# Mutating a nanobody against a colicin E3-like ribonuclease domain

A tyrosine, set in a loop just after three consecutive aspartates, marked the binding site on this colicin E3-like ribonuclease domain-containing protein from Mycobacteriales. The binder was a nanobody (VHH). All structures and binding outcomes here were computational predictions, and none was measured.

Target sequence: MTYTPLPRDSPFLAGLERVSRNGGPHRFRDDDYIYEYDPTHGGELEIYNRQGYHRGVANVMTGEVIKPAVKGRRIDV

Starting nanobody: QVQLQESGGGLVQAGGSLRLSCAASEHTKPLLIAGWFRQAPGKEREFVAAINLVDGSTYYADSVKGRFTISRDNAKRTQYLQMSSLKPEDTAVYYCAATLEGDRPLTPEGYLYWGQGTQVTVSS

A model of the two together, with the target as the first chain:
Amino acid sequence: MTYTPLPRDSPFLAGLERVSRNGGPHRFRDDDYIYEYDPTHGGELEIYNRQGYHRGVANVMTGEVIKPAVKGRRIDV
Amino acid sequence: QVQLQESGGGLVQAGGSLRLSCAASEHTKPLLIAGWFRQAPGKEREFVAAINLVDGSTYYADSVKGRFTISRDNAKRTQYLQMSSLKPEDTAVYYCAATLEGDRPLTPEGYLYWGQGTQVTVSS
Repeated sequence: MTYTPLPRDSPFLAGLERVSRNGGPHRFRDDDYIYEYDPTHGGELEIYNRQGYHRGVANVMTGEVIKPAVKGRRIDV
Repeated sequence: QVQLQESGGGLVQAGGSLRLSCAASEHTKPLLIAGWFRQAPGKEREFVAAINLVDGSTYYADSVKGRFTISRDNAKRTQYLQMSSLKPEDTAVYYCAATLEGDRPLTPEGYLYWGQGTQVTVSS
């Protein structure tokens, strides 16, 4: 697999708050969800609720959901 | 902020048809499930139909199967409820709803975002 860098010009990401982090994936948020950029599958945006549970995968440019939640997948919040 | 707006409600004679539309605002949250619920006076809000926006899977209440069809146009961020063979018992306020959480598509508690409702009145 090849890595796809975070796009510079995503209209969807432009509407999100970027989360400052000391390491780890690029993270963004709005008032409902946390989004993490995954460069490994051609570039995808992993969606988590505010408690850190996975809720789906979105297109990084548009925010359109392309995959459903993966049970048990979570992040530290 | 997700804003859902219903349209297409109104007065129709029994046996008639209506198409309801539900449009989401352009800069919306990610959504997986879109649905319709209805509430008649003095009754609880009840499930009507839902669609998975990714794979197109549909769900219908038994009371509307074969008469109503839910569909979506993801490019327009709009979903539709085509209602046919309408009966007076279909009279209600119809609410569109949407959510990213796909584990409870048949219950109102499973939906995060709601429209204001549109009245459908079916006369005999």

Residues are numbered sequentially along each chain, without an antibody numbering scheme.

In the starting model, the nanobody's CDR1 placed K29 against target D30, with salt bridges to D31 and D32, and P30 against target Y33, Y35 and I47. In CDR2, V54 rested on target V65. In CDR3, L100 packed against target Y33, I47, R55 and V65, E101 formed a salt bridge with R55, and Y113 hydrogen-bonded to D32.

Each variant was made from, and compared with, the reference: the best design up to that point. Mutations always refer to the nanobody.

## 1. P30I and V54I

With P30I in CDR1 and V54I in CDR2, the variant was predicted to bind far worse. P30 had lain against target Y33, Y35 and I47, and V54 against V65, but the variant could not be placed reliably on the target. Both positions stayed hydrophobic, suggesting that shape or backbone geometry mattered, though the two effects could not be separated. The starting design remained the reference.

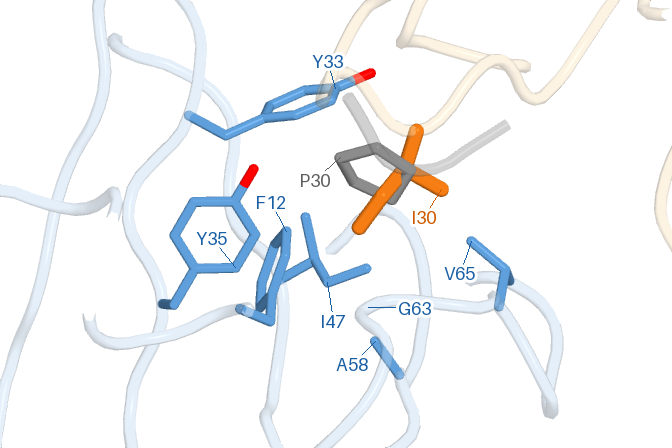
P30I near target Y33, Y35 and I47, with the old side chain in gray, the new one in orange and target residues in blue. In every panel, a dashed line is a polar contact in that particular model; the text counts only contacts that most of the models share.

## 2. L112F and Y113F

The CDR3 pair L112F and Y113F was predicted to be very harmful. L112 had only grazed target Y33, while Y113 had hydrogen-bonded to D32. No dependable complex emerged. Phenylalanine lacks tyrosine's hydroxyl, a plausible loss beside an aspartate, but the added ring at 112 could also have been responsible. Neither mutation was kept.

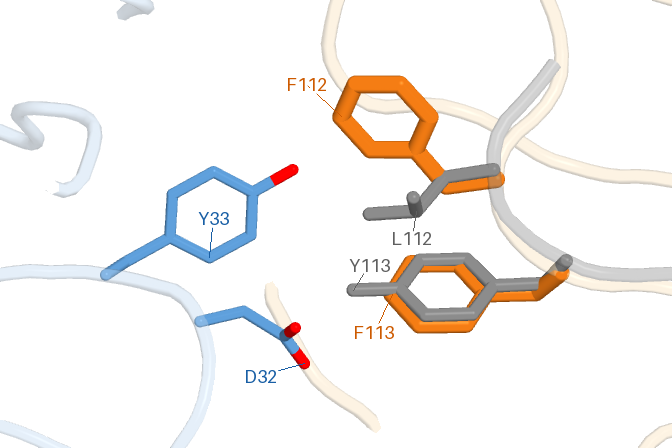
L112F and Y113F beside target D32 and Y33.

## 3. H27F and V54I

Predicted affinity was higher with H27F in CDR1 and V54I in CDR2. Where valine had reached only target V65, the longer isoleucine also packed on I66 and K67. H27 had brushed target F12, and F27 made no consistent contact. Elsewhere, nanobody L112 settled against target D32, and K29 lost its salt bridge to D31.

Broader nonpolar packing at 54 was a plausible explanation, although neither mutation was isolated. The result also pointed to P30I as the problem in variant 1. This variant became the reference.

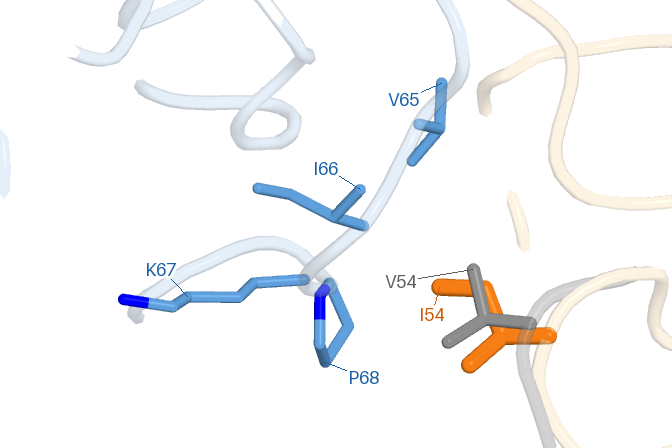
V54I alongside target V65, I66, K67 and P68.

## 4. L31M and I54Y

Combining L31M in CDR1 with I54Y in CDR2 was predicted to diminish binding. Position 31 stayed at the fringe of target V65. Y54 kept the contact with target I66 and reached P68, but gave up V65 and K67. Nanobody P30 gained target F12, while L100 lost V65 and L112 lost D32. The large ring may have shifted the fit, though methionine's share was unknown. The reference was unchanged.

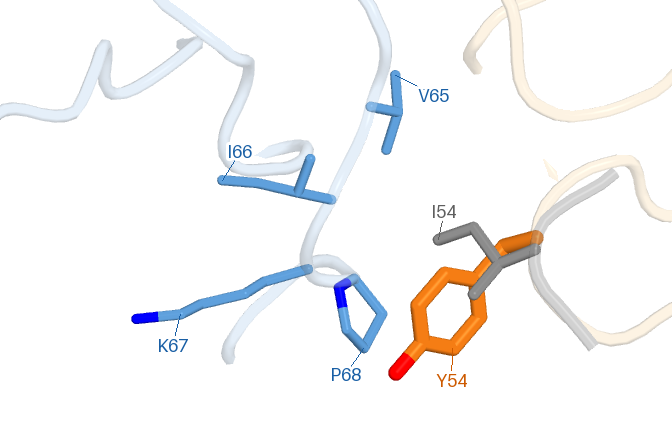
I54Y with target V65, I66, K67 and P68.

## 5. L112K

L112K, in CDR3, was predicted to boost binding. Lysine packed on target D32 as leucine had, and nanobody E101 gained a contact with target Y33. A positive side chain probably suited the acidic loop better than a nonpolar one, although no salt bridge from K112 appeared. The mutation joined F27 and I54 in the reference.

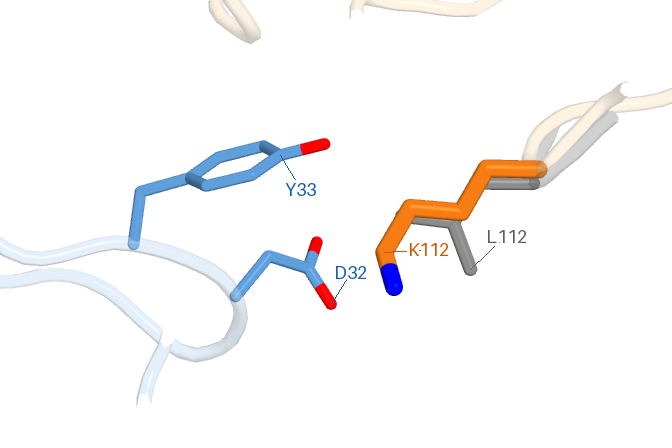
L112K next to target D32 and Y33.

## 6. L31S and L100K

The variant carrying L31S in CDR1 and L100K in CDR3 was predicted to bind much worse. L31 had been marginal to target V65, whereas L100 had nestled among Y33, I47, R55 and V65. The binding mode became uncertain. A positive charge in a largely nonpolar patch, next to an arginine, seemed the likelier cause, but this pair could not establish that. Both mutations were dropped.

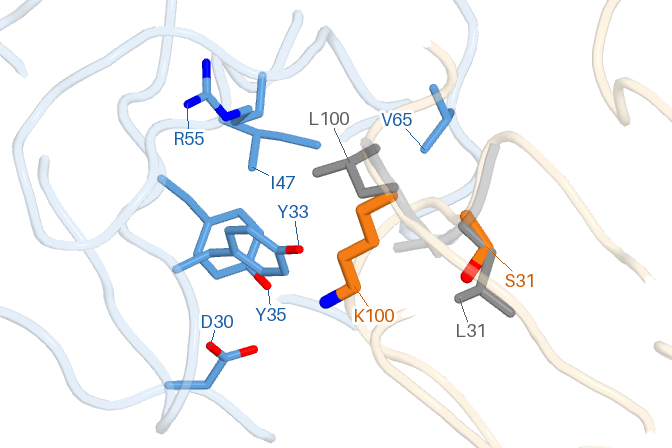
L31S and L100K, laid onto the earlier design's pose, with target Y33, I47, R55 and V65.

## 7. P30I

On its own, P30I in CDR1 was predicted to be highly harmful. Proline's packing on target Y33, Y35 and I47 gave way to an unreliable pose, reinforcing the suspicion from variant 1. Proline presents a compact ring and restricts the backbone, and isoleucine apparently could not replace that with hydrophobicity alone. The reference kept P30.

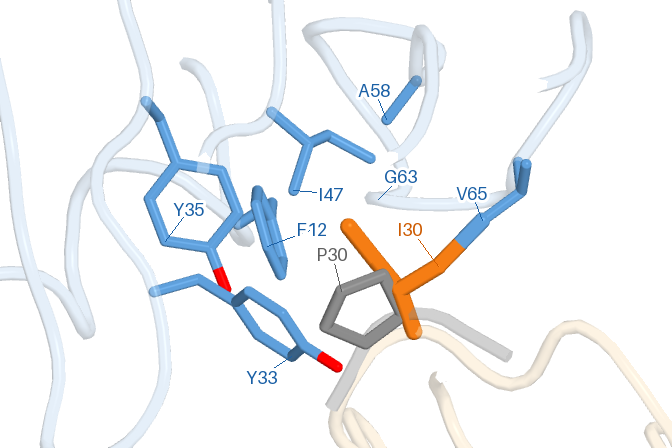
P30I among target F12, Y33, Y35 and I47.

## 8. L100F and Y113G

Predicted affinity was far lower with L100F and Y113G, both in CDR3. L100 had packed on target Y33, I47, R55 and V65, and Y113 had both leaned on D32 and hydrogen-bonded to it. The variant found no convincing position on the target. A rigid ring might have crowded the leucine's site, while glycine removed the tyrosine side chain entirely. Either could have been enough, and neither was retained.

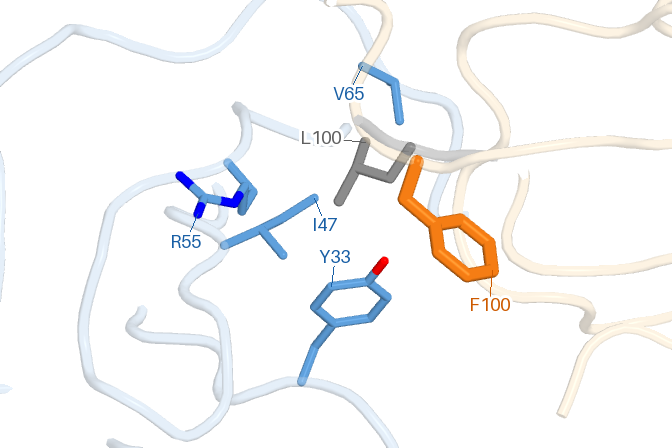
L100F, laid onto the earlier design's pose, with target Y33, I47, R55 and V65.

## 9. I54R and L100M

I54R in CDR2 together with L100M in CDR3 was predicted to bind worse. Methionine, flexible and close to leucine in size, preserved the packing on target Y33, I47, R55 and V65. Arginine held on to target I66 but lost V65 and K67, whose positive charge may have repelled it. Nanobody L32 picked up target V65, and E101 lost Y33. The contacts pointed more toward R54, without clearing M100. The reference stood.

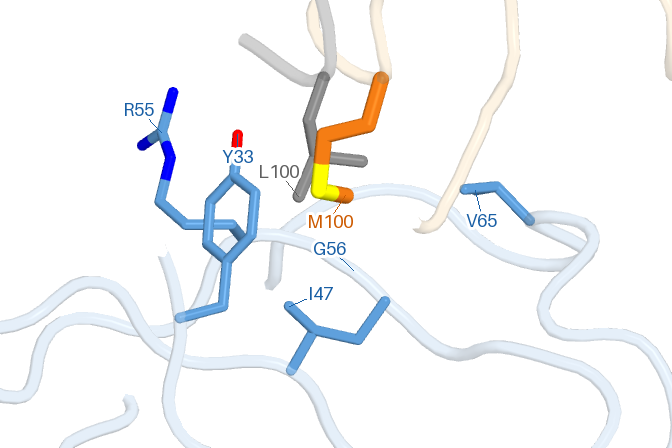
L100M amid target Y33, I47, R55 and V65.

## 10. L31Y

L31Y, in CDR1, was predicted to be harmless, leaving binding about the same. Tyrosine, like leucine, only skimmed target V65. The position apparently had room for a larger side chain but offered it little to grip. With no clear gain, the reference kept L31.

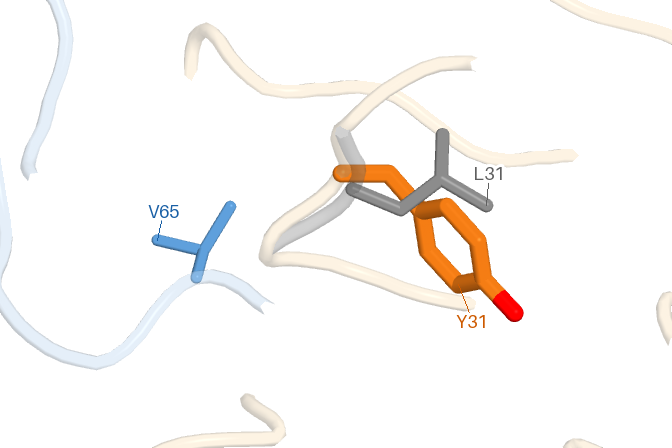
L31Y near target V65.

## 11. I54V and L100V

Together, I54V in CDR2 and L100V in CDR3 were predicted to diminish binding sharply. I54 had covered target V65, I66 and K67, and L100 had met Y33, I47, R55 and V65. With both shortened, no trustworthy pose remained. The starting design had accommodated V54, so suspicion fell mainly on V100, which may have been too short to fill the leucine's place. The variant was set aside.

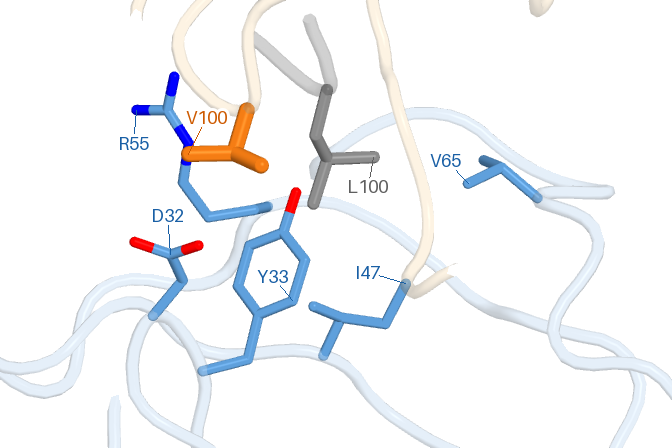
L100V with target D32, Y33, I47, R55 and V65.

## 12. Y113A

Predicted affinity was much lower after Y113A in CDR3. Tyrosine had supplied both packing and a hydrogen bond to target D32, and with alanine the complex could not be modelled with confidence. This single mutation showed that the side chain mattered, though it did not distinguish the ring from the hydroxyl. Y113 stayed in the reference.

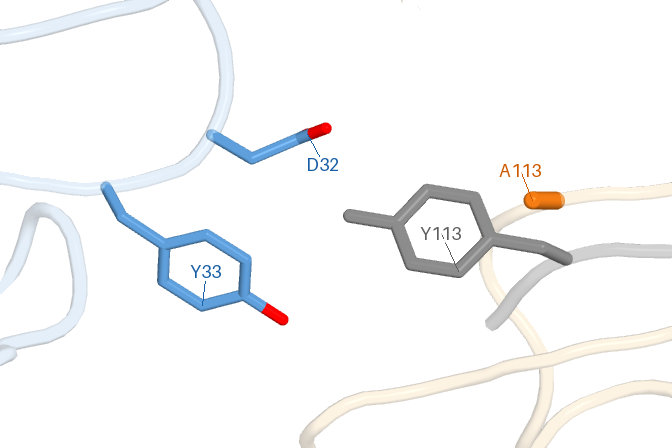
Y113A beside target D32 and Y33.

## 13. T28F and P108A

With T28F in CDR1 and P108A in CDR3, the nanobody was predicted to bind better. T28 had made only glancing contact with target F12, and F28 had no lasting partner on the target. Neither did proline or alanine at 108. The contacts did not explain the gain, and an effect on loop shape was only a possibility. Both mutations entered the reference.

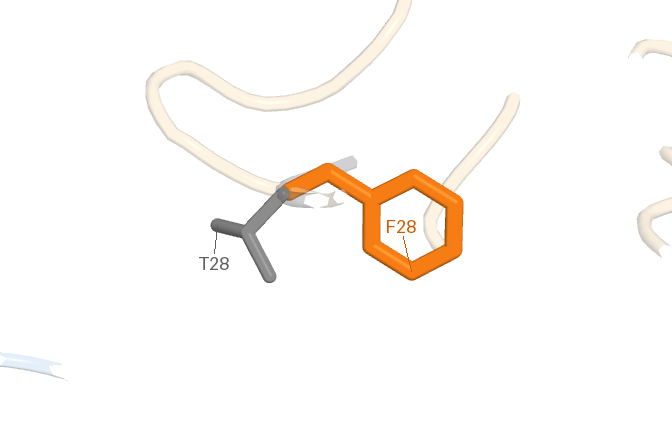
T28F, with no target residue close enough to be drawn.

## 14. L100K

L100K alone, in CDR3, was predicted to be severely harmful. Leucine's fit against target Y33, I47, R55 and V65 was replaced by a poorly defined pose. Lysine was therefore sufficient for a loss like that of variant 6, probably because its charge was costly to bury and unwelcome beside target R55. The mutation was not carried forward.

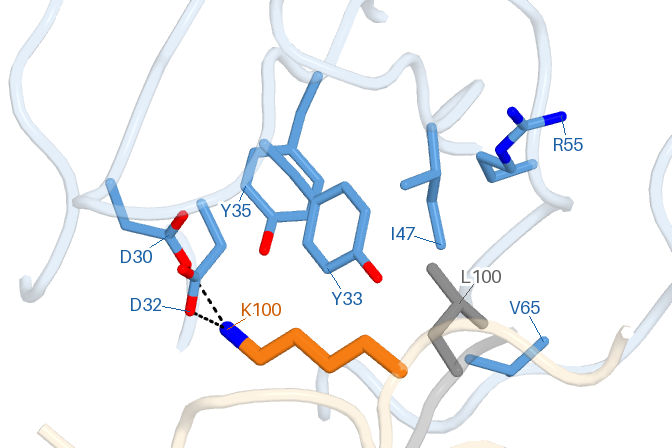
L100K among target Y33, Y35, I47, R55 and V65.

## 15. P30T

The CDR1 variant P30T was predicted to bind far worse. Proline had sat against target Y33, Y35 and I47, whereas the threonine variant had no reliable placement. Threonine is similar in size, but it brings a hydroxyl to a mostly nonpolar surface and lacks the ring that restrains the backbone. The reference was left as it was.

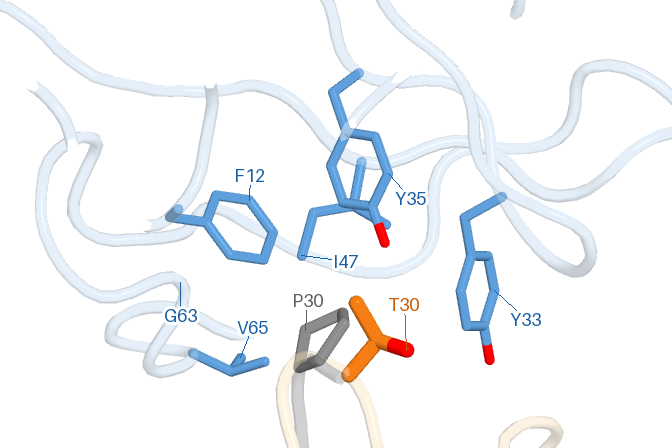
P30T with target F12, Y33, Y35 and I47.

## 16. P30S

P30S, at the same CDR1 position, was predicted to diminish binding greatly. Again the packing on target Y33, Y35 and I47 gave way to an uncertain complex. Small, polar serine fared as poorly as larger, nonpolar isoleucine, suggesting a need for proline's particular geometry. P30 was retained.

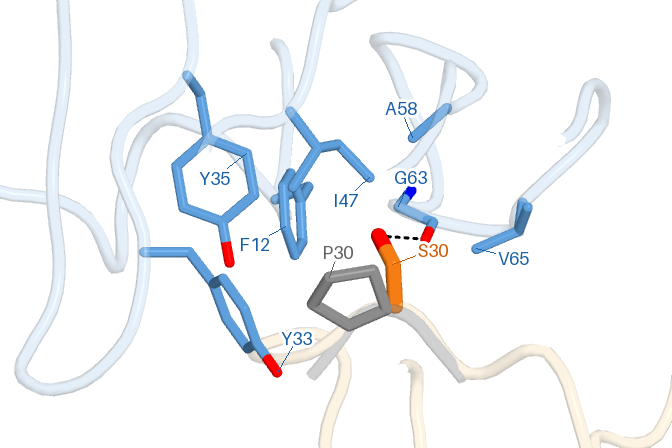
P30S near target F12, Y33, Y35 and I47.

## 17. L100Y

With L100Y in CDR3, predicted affinity was far lower. No credible pose replaced the one in which leucine met target Y33, I47, R55 and V65. Tyrosine can stack on aromatic rings and arginines, but here it was probably too bulky and rigid, a reading consistent with the phenylalanine in variant 8. The reference kept L100.

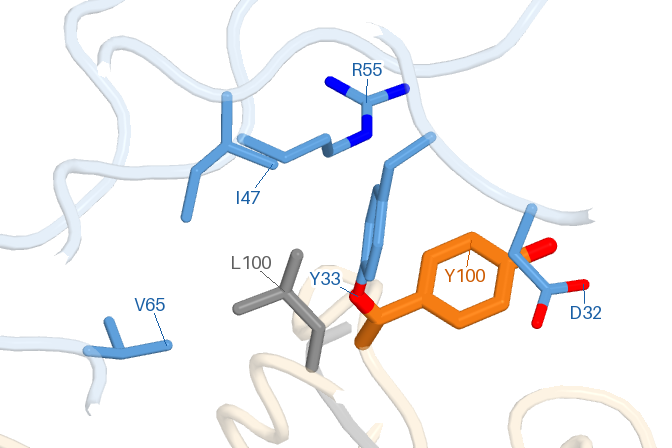
L100Y with target D32, Y33, I47, R55 and V65.

## 18. P30E and Y113F

P30E in CDR1, paired with Y113F in CDR3, was predicted to be very harmful. P30 had packed on target Y33, Y35 and I47, and Y113 had engaged D32. The variant's position on the target was unresolved. Glutamate put a charge on a nonpolar patch, and losing proline had already been enough to upset the pose, so the cost of removing the Y113 hydroxyl remained unknown. Both mutations were discarded.

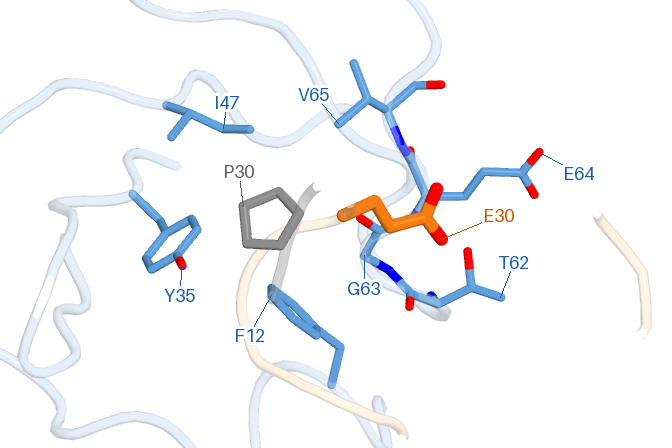
P30E, laid onto the earlier design's pose, with target F12, Y35, I47 and V65.

## 19. I54L

I54L, in CDR2, was predicted to be helpful. Leucine kept target I66 and K67 but released V65. Nanobody L100 also lost target V65, while P30 gained F12. Moving the side chain's branch point outward may have let the loops settle more comfortably. Similar shifts had accompanied the lower predicted affinity of variant 4, however, so the contacts did not fully explain the gain. This variant became the reference.

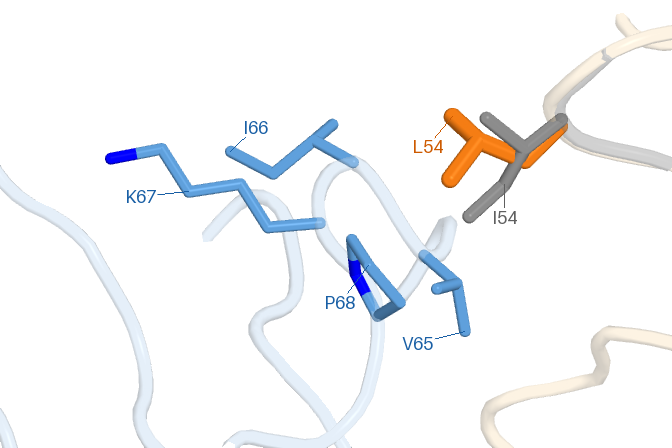
I54L alongside target V65, I66, K67 and P68.

## The final design

Variant 19 was the best overall. It carried H27F, T28F, V54L, P108A and L112K, had a confidently modelled interface, and was predicted to bind far better than the starting nanobody.

Final nanobody: QVQLQESGGGLVQAGGSLRLSCAASEFFKPLLIAGWFRQAPGKEREFVAAINLLDGSTYYADSVKGRFTISRDNAKRTQYLQMSSLKPEDTAVYYCAATLEGDRPLTAEGYKYWGQGTQVTVSS

In the final model, F27 packed on target P11, F12 and T62, contacts it had not shown when introduced. K29 formed salt bridges with target D30, D31 and D32, and K112 lay against Y33.

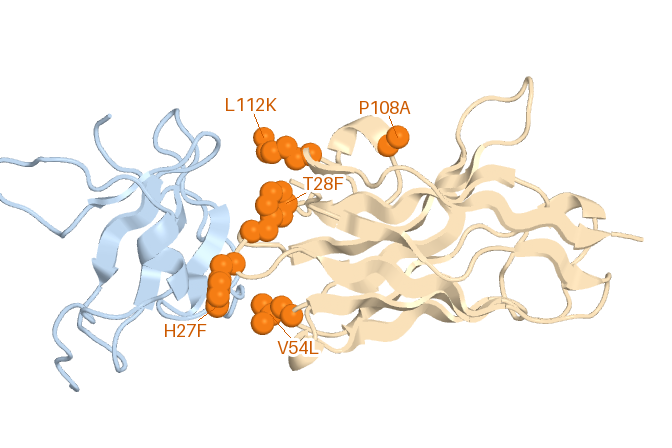
The final complex, with the target in pale blue, the nanobody in pale orange and side chains that differ from the start as orange spheres.

## What the predictions favored against this target

The predictions favored closely fitting nonpolar side chains at the centre. Nanobody P30 finished against target F12, Y35 and I47, and every replacement tried was predicted to be very harmful. L100, on target Y33, I47 and R55, appeared to need a medium-sized, uncharged side chain. Only the methionine variant also preserved a pose, and it was predicted to bind worse in combination with R54.

Around the target's acidic loop, the models favored lysine at 112 and tyrosine at 113, the latter packing on D32 and hydrogen-bonding to it. K29 bridged to the aspartates, and E101 paired with target R55 while hydrogen-bonding to Y33, though neither was tested by mutation.

Beside target I66 and K67, position 54 did best with an aliphatic side chain, leucine ahead of isoleucine. Position 31 tolerated tyrosine. F27, F28 and A108 arrived in paired mutations, so their individual value remained open.

The predictions argued against replacing P30, truncating Y113, or placing lysine or tyrosine at 100. Less certainly, because they were tried only in pairs, they also disfavored valine or phenylalanine at 100 and tyrosine or arginine at 54.